# Binding the strand edges and loops of an ASCH domain

The site on this ASCH domain-containing protein from Microbacteriaceae posed a mixed chemical problem. It combined backbone groups that needed hydrogen-bond partners with nonpolar side chains and charged residues, all of which a 73-residue minibinder had to accommodate. Every structure and effect on binding described here was computed, and none has been tested experimentally.

Target sequence: MSIHGRWADAILDGRKQVEFRKRRLASDIETVLVYATAPVSKIVGSFTIDRIESGSPADIWERFGHVGVIPKDEFFSYYEGAAFAFAIVVSDTERFDVPIPLDSIEPRPAVPQSFAYLPAREAIAV

Starting binder: MLVLFFYFSDRGVQVRVRRSDDGDGDDYDLDFFYNFADNVFFAEEPIDPEFAAEIREIARRVYELVLRRRRRR

Predicted structure:
Amino acid sequence: MSIHGRWADAILDGRKQVEFRKRRLASDIETVLVYATAPVSKIVGSFTIDRIESGSPADIWERFGHVGVIPKDEFFSYYEGAAFAFAIVVSDTERFDVPIPLDSIEPRPAVPQSFAYLPAREAIAV
Amino acid sequence: MLVLFFYFSDRGVQVRVRRSDDGDGDDYDLDFFYNFADNVFFAEEPIDPEFAAEIREIARRVYELVLRRRRRR
Repeated sequence: MSIHGRWADAILDGRKQVEFRKRRLASDIETVLVYATAPVSKIVGSFTIDRIESGSPADIWERFGHVGVIPKDEFFSYYEGAAFAFAIVVSDTERFDVPIPLDSIEPRPAVPQSFAYLPAREAIAV
Repeated sequence: MLVLFFYFSDRGVQVRVRRSDDGDGDDYDLDFFYNFADNVFFAEEPIDPEFAAEIREIARRVYELVLRRRRRR
């Protein structure tokens, strides 16, 4: 099954070499798993993170725009008003020929959970 | 159908939510962090509790599957 989000498909097909984010990721993240919800309900692919670069949107575009698979206008619209952009440099992409179901892991009963609002994004935390 | 990107760390999981088959929501981007130790969601905007619980359960099962596969190595 193809994932129709153009950035997700571009990553798993190896065309998009950088994923642009508004938020800083934890520096110890190594593997990213891609999961499609019902009706697929399976892990469909993965990639690893080579490194995470940060800077102004203009700086990040200059350095990575050519491998981001996103038009310039859409990139700067995405970052409108942001002081910082984060570029996740992608490596080791794989779209699984046989998506992995979760059946081997038994579901757990619901546990009450709390919500906290995140602080302002690091780029606008001032 | 949604597509979830699970960015796993030792402290928790950051989740990016994308729509797969909604033409207007092609690049829908919802981002939040779930802390395993405290069982707390961190988000910039309120999240429907039932939706958050669903995502938490998926994330936990995916995480346990990854750990199980690593232990077999």

In the starting model, the binder's first and fourth strands paired with the target backbone around Leu33–Thr37 and Ser114–Leu118, and its helix lay along target Ile100–Arg108. Each variant was built on the reference, the best design up to that point, and compared with it. Substituted residues always belong to the binder.

## Asp27Trp and Arg61Met

Asp27 rested against target Trp7, while Arg61 packed on Leu102, Ile105 and Pro107 and hydrogen-bonded to the backbone there. These substitutions loosened the predicted grip. Trp27 added contact with target Tyr78, but Met61 lost the hydrogen bonds, which may have outweighed that gain.

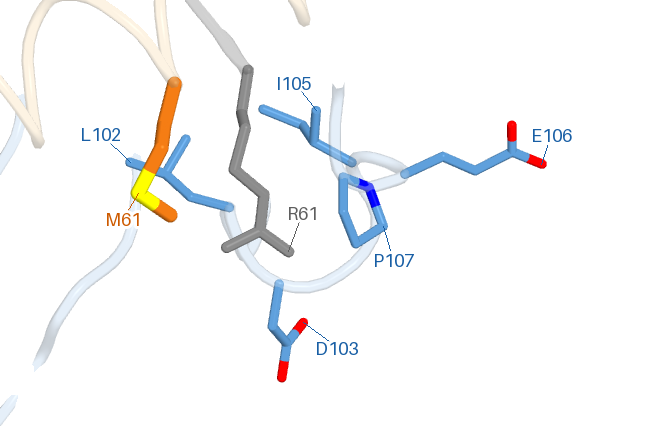
Arg61Met beside target Leu102, Ile105 and Pro107, with the old side chain gray, the new one orange and target residues blue. Here and below, any dashes link polar atoms that lie close in one sampled model; the text goes by what most predictions agree on, which may be fewer bonds.

## Phe41Tyr

Phe41, in the fourth strand, packed against target Gln113 and Phe115 and paired with the backbone of Ser114 and Ala116. With tyrosine there, the modeled complex weakened. Tyr41 only grazed Ala116 and the pairing was lost, suggesting that the hydroxyl was poorly accommodated.

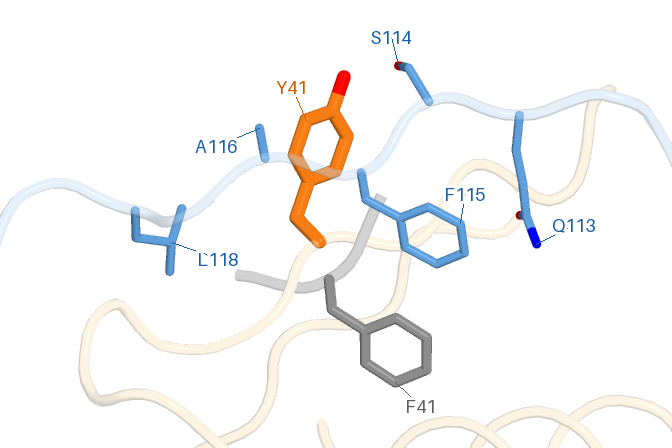
Phe41Tyr beside target Gln113, Ser114, Phe115 and Ala116.

## Val40Arg and Phe41Leu

Val40 touched target Ser114, next to Phe41 on Gln113 and Phe115. Predicted binding went up, and this variant became the reference. Arg40 still touched Ser114, Leu41 kept the backbone pairing, and binder Ala43 now met target Phe115. A smaller residue at 41 may have helped the strand settle, but the substitutions were not tested separately.

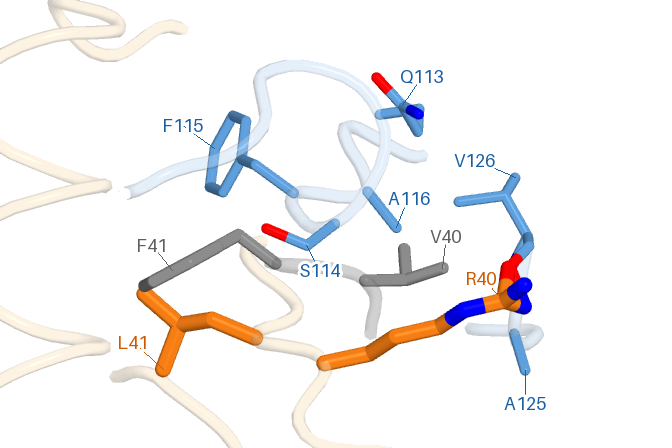
Val40Arg and Phe41Leu along target Gln113–Ala116.

## Glu44Trp

Glu44, in the loop after the fourth strand, formed a salt bridge with target Arg23. Tryptophan moved computed binding upward and was carried forward. Trp44 packed on Arg23, Ala120 and Ile124, while binder Asp31 took up a salt bridge to Arg23. Covering nonpolar surface was probably worth more than the exposed ion pair.

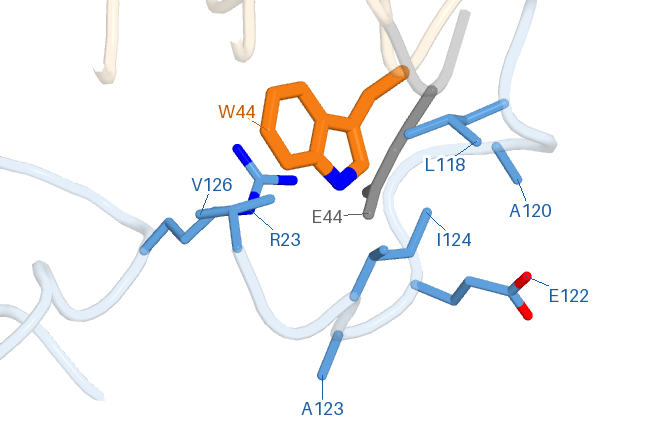
Glu44Trp among target Arg23, Ala120 and Ile124.

## Val3Ile and Glu64Asp

Val3, in the first strand, touched target Ala8, and helical Glu64 touched Ile105. Predicted association was on par with the reference, which was retained. Ile3 also reached target His4 and Ala36, and Asp64 stayed on Ile105, so these conservative changes apparently mattered little.

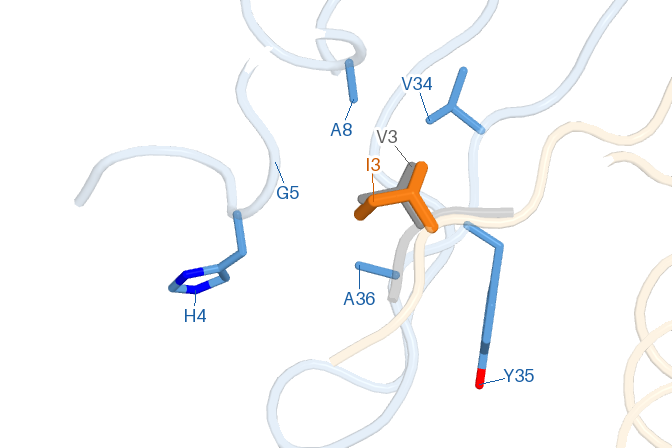
Val3Ile near target His4, Ala8 and Ala36.

## Val3Ile

Val3, the residue on target Ala8, was next substituted alone. Modeled binding remained comparable, and valine stayed. Ile3 touched Ala8 and Ala36, suggesting that there was room for an extra methyl group but little reward for it.

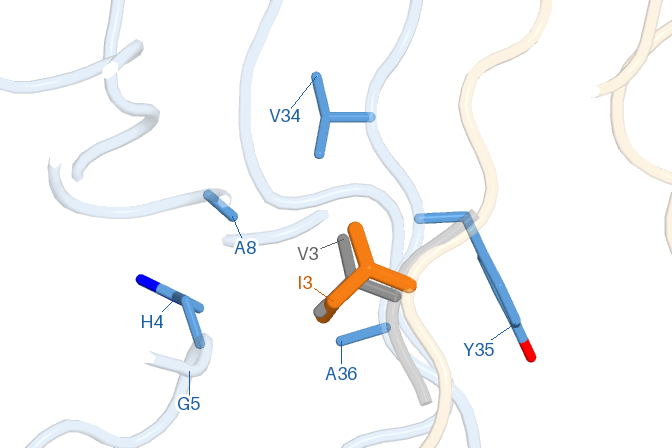
Val3Ile beside target Ala8 and Ala36.

## Ile58Leu

Ile58 packed from the helix onto target Tyr35. Leucine loosened the predicted hold on the target. Leu58 still touched Tyr35, so the contacts offered no explanation, though the different branching may have fitted less well.

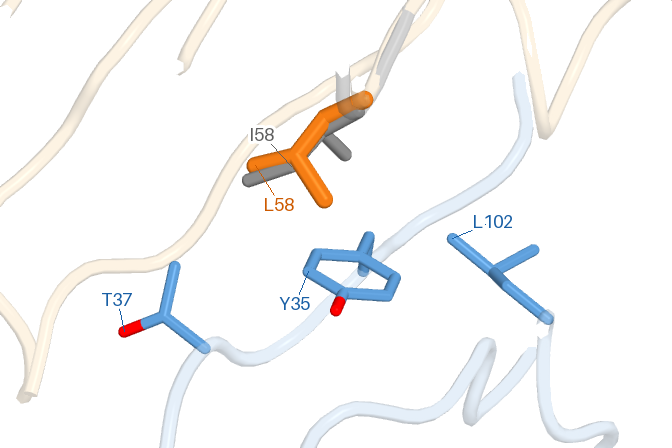
Ile58Leu near target Tyr35, Thr37 and Leu102.

## Trp44Glu and Arg60Ser

Trp44 covered target Arg23, Ala120 and Ile124, while Arg60 packed on Arg108 and hydrogen-bonded to the Glu106 backbone. The modeled complex weakened greatly. Glu44 regained its salt bridge but left the nonpolar patch, and Ser60 scarcely reached the target. Undoing the earlier gain at 44 probably explained part of this, and lost helix hydrogen bonds may have added to it.

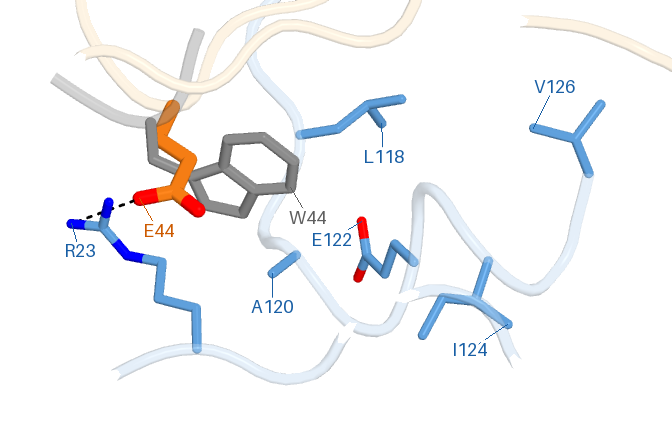
Trp44Glu near target Arg23, Ala120 and Ile124.

## Leu4Pro and Gln14Glu

Leu4 paired with and packed on target Tyr35, and Gln14 touched Leu25 and bonded to the Ala26 backbone. Predicted binding went down. Pro4 kept a backbone bond to Tyr35, and Glu14 gained a salt bridge to target Arg21 but left Leu25. Proline, lacking an amide hydrogen, suits strands poorly, although its share of the loss was unresolved.

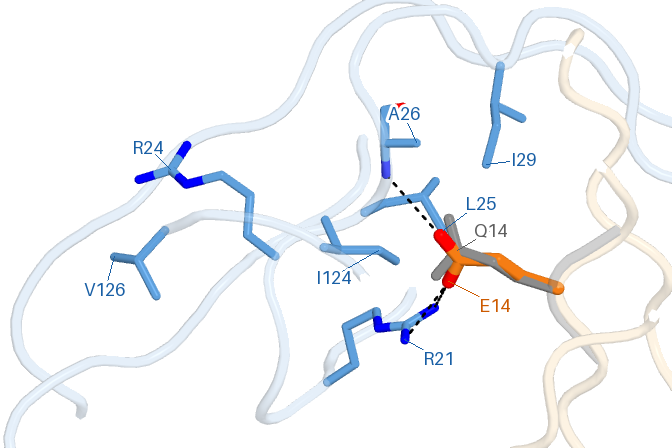
Gln14Glu near target Arg21, Leu25, Ala26 and Ile29.

## Leu4Phe

Leu4, lying on target Tyr35, was replaced by an aromatic residue. Computed binding moved in neither direction, and leucine was kept. Phe4 preserved the pairing and added contact with target Thr37, so the position seemed to tolerate bulk without profiting from it.

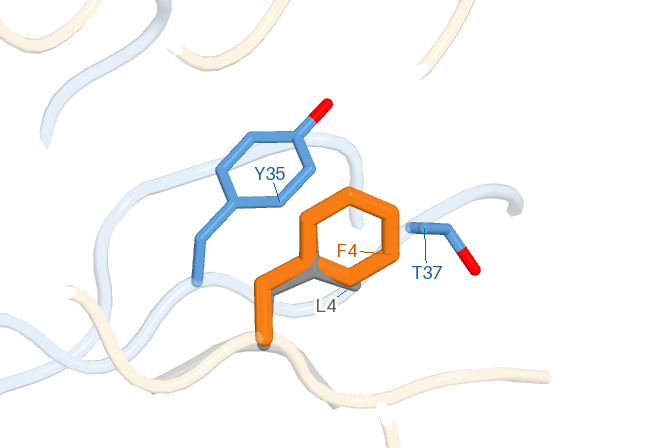
Leu4Phe beside target Tyr35 and Thr37.

## Tyr7Phe, Tyr28Asp and Trp44Glu

Tyr7 hydrogen-bonded to target Glu19 and packed on Leu25, Ile29 and Val32. Tyr28 had no steady partner, and Trp44 lay between target Arg23 and Ile124. Predicted association was strongly disfavored relative to the reference. The binder shifted, Phe7 kept its packing without the hydrogen bond, and Glu44 hardly touched the target. Losing tryptophan probably contributed, but the other substitutions may have too.

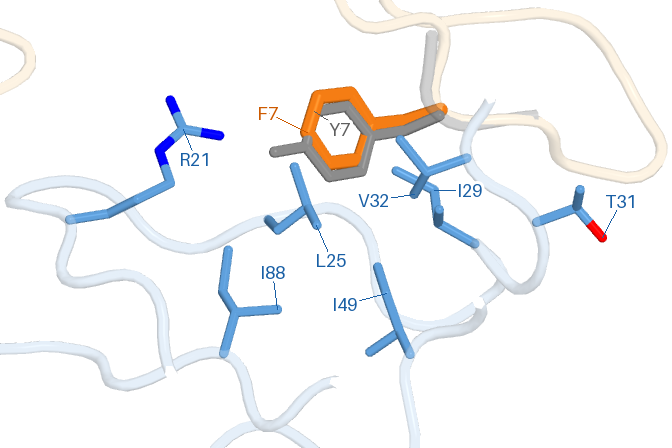
Tyr7Phe among target Leu25, Ile29, Val32 and Ile49.

## Asp21Glu, Trp44Tyr and Glu57Leu

Asp21 brushed target Gly5, Trp44 covered Arg23, Ala120 and Ile124, and Glu57 bonded to the Arg108 backbone. Modeled binding deteriorated. Tyr44 kept Arg23 and made a backbone bond to target Tyr117, while Glu21 and Leu57 had no steady contacts. Binder Arg60 and Arg61 also lost backbone partners, so a loosened helix was a plausible cause.

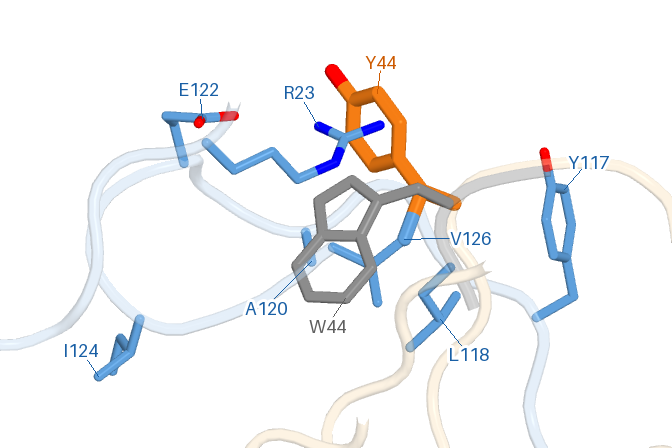
Trp44Tyr near target Arg23, Tyr117 and Ile124.

## Phe5Leu, Ser9Arg and Phe33Met

Phe5 sat among target Ile11, Val32, Val34 and Phe47, Ser9 skimmed the loop around Asp28, and Phe33 touched Val126. The predicted grip loosened sharply. Arg9 formed a salt bridge with Asp28, but Leu5 touched only Trp7 and Val34, and Met33 lost contact. Underfilling the hydrophobic pocket was a likely cause, though not an isolated one.

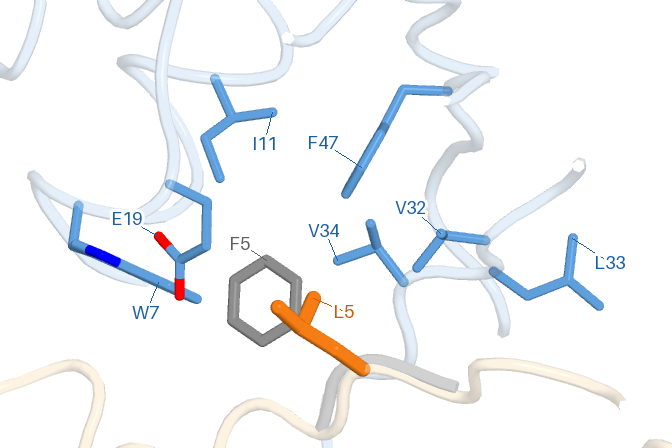
Phe5Leu among target Trp7, Ile11, Val32, Val34 and Phe47.

## Val3Thr and Leu4Phe

Val3 packed on target Ala8, and Leu4 on Tyr35. With both replaced, the modeled complex weakened. Phe4 behaved as before, but Thr3 made only glancing contacts, and binder Ala43 lost its backbone pairing. Since Leu4Phe alone had been neutral, the likelier cause was threonine's hydroxyl at a nonpolar spot.

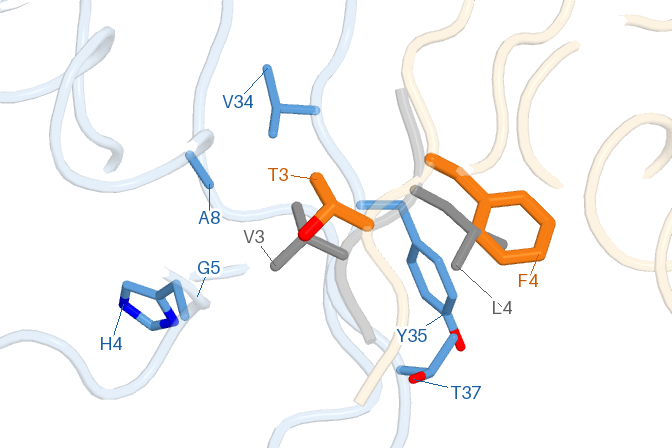
Val3Thr and Leu4Phe near target Ala8, Tyr35 and Thr37.

## Met1Leu and Ala43Leu

Met1 lay against target Ile3, His4, Thr37, Ala38 and Val40, while Ala43 touched Phe115 and paired with Ala116 and Leu118. Predicted binding fell steeply. Leu43 kept its contacts and added target Tyr117, whereas Leu1 only skimmed the surface. Methionine's flexible reach may have been missed, but crowding at 43 could not be excluded.

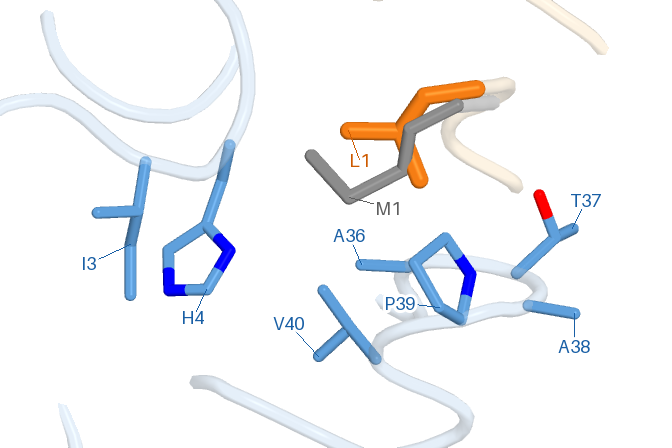
Met1Leu near target Ile3, His4, Thr37 and Val40.

## Trp44Tyr

Trp44, on target Arg23, Ala120 and Ile124, was now the only residue changed. Computed binding held level, and tryptophan remained. Tyr44 packed on Arg23 and Ile124, suggesting that either ring served and that the earlier loss with tyrosine involved the accompanying substitutions.

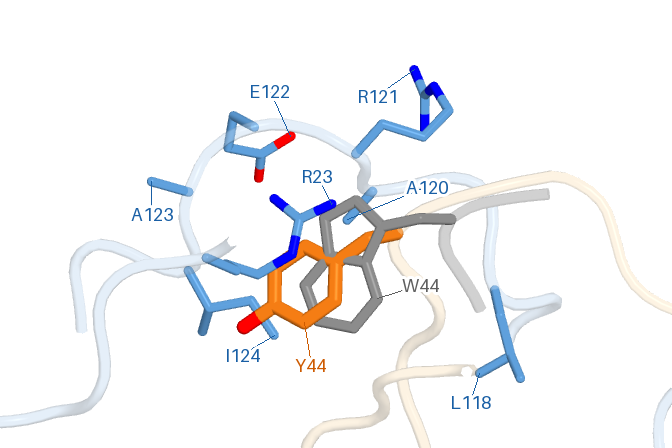
Trp44Tyr beside target Arg23 and Ile124.

## Leu41Glu

Leu41 packed on target Phe115 and paired with Ala116. The glutamate variant was heavily disfavored in the prediction. Both contacts persisted, so they did not explain the loss. A carboxylate against an aromatic ring probably paid for shedding water without finding a compensating charge.

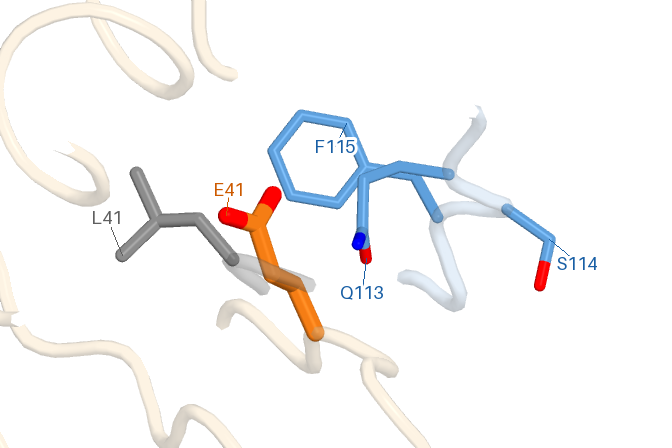
Leu41Glu beside target Gln113, Ser114 and Phe115.

## Arg16Thr, Ser20Asp and Asp27Phe

Arg16 formed a salt bridge with target Glu19 and bonded to Phe20 and Tyr78, but lay close to positively charged Arg21. Ser20 grazed target Ile3–Gly5, and Asp27 had no steady contact. Predicted binding improved, and this variant became the reference.

Thr16 hydrogen-bonded to Arg21, Asp20 bonded to the backbone of target Arg6, Trp7 and Ala8, and Phe27 packed on Trp7, Ile70 and Tyr78. Relieved repulsion, a carboxylate capping the start of a helix and new aromatic packing could each have contributed.

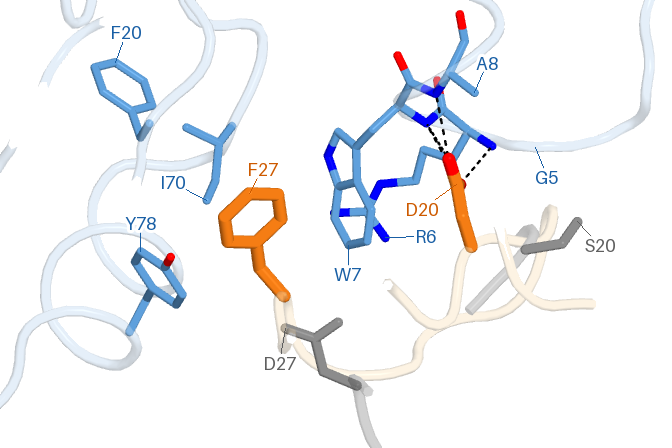
Ser20Asp and Asp27Phe near target Arg6, Trp7, Ala8, Ile70 and Tyr78.

## Phe8Val, Trp44Glu and Glu64Val

Phe8 packed on target Leu33, and Glu64 on Ile105. Trp44 now contacted target Arg23, Leu118, Ala123 and Ile124 and bonded to the Pro119 backbone. The modeled grip loosened greatly. The binder shifted, Val8 exchanged its packing for a backbone bond to target Thr31, and Val64 barely reached the surface. Glu44 retained only Arg23, so its salt bridge again seemed a poor replacement for the ring.

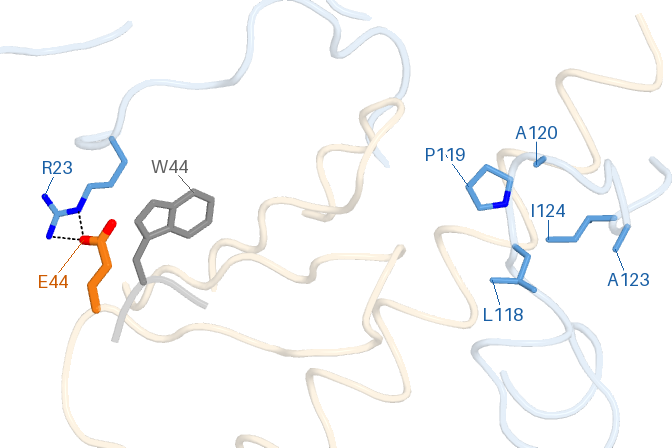
Trp44Glu near target Arg23, Leu118, Ala123 and Ile124.

## What the predictions favored

The best design carried Arg16Thr, Ser20Asp, Asp27Phe, Val40Arg, Phe41Leu and Glu44Trp. It was predicted to bind far better than the start, with a confidently modeled interface.

Final binder: MLVLFFYFSDRGVQVTVRRDDDGDGDFYDLDFFYNFADNRLFAWEPIDPEFAAEIREIARRVYELVLRRRRRR

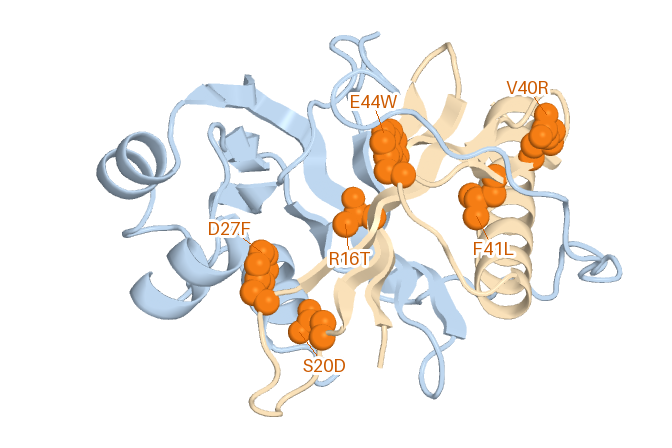
The final complex, with the target pale blue, the binder pale orange and side chains that differ from the start as orange spheres.

The predictions favored backbone pairing along target Leu33–Thr37 and near Leu118, supported by nonpolar side chains. The clearest preferences were an aromatic residue at binder position 44, against target Arg23 and Ile124, and a hydrophobic residue at 41, against Phe115. Isoleucine suited 58, and valine or isoleucine suited 3.

Evidence from combined substitutions supported keeping Met1, Ala43, Phe5 in the pocket by target Phe47, and Tyr7 and Phe8 on the neighboring nonpolar surface. It also favored a small polar residue at 16, a helix-capping carboxylate at 20, phenylalanine at 27, and binder Glu57, Arg60 and Arg61 bonding to the target's Leu102–Arg108 loop.

The changes to avoid were glutamate or tyrosine at 41, glutamate at 44, leucine at 58 and probably threonine at 3. Throughout, the models gave no reason to trade good nonpolar packing for a new salt bridge.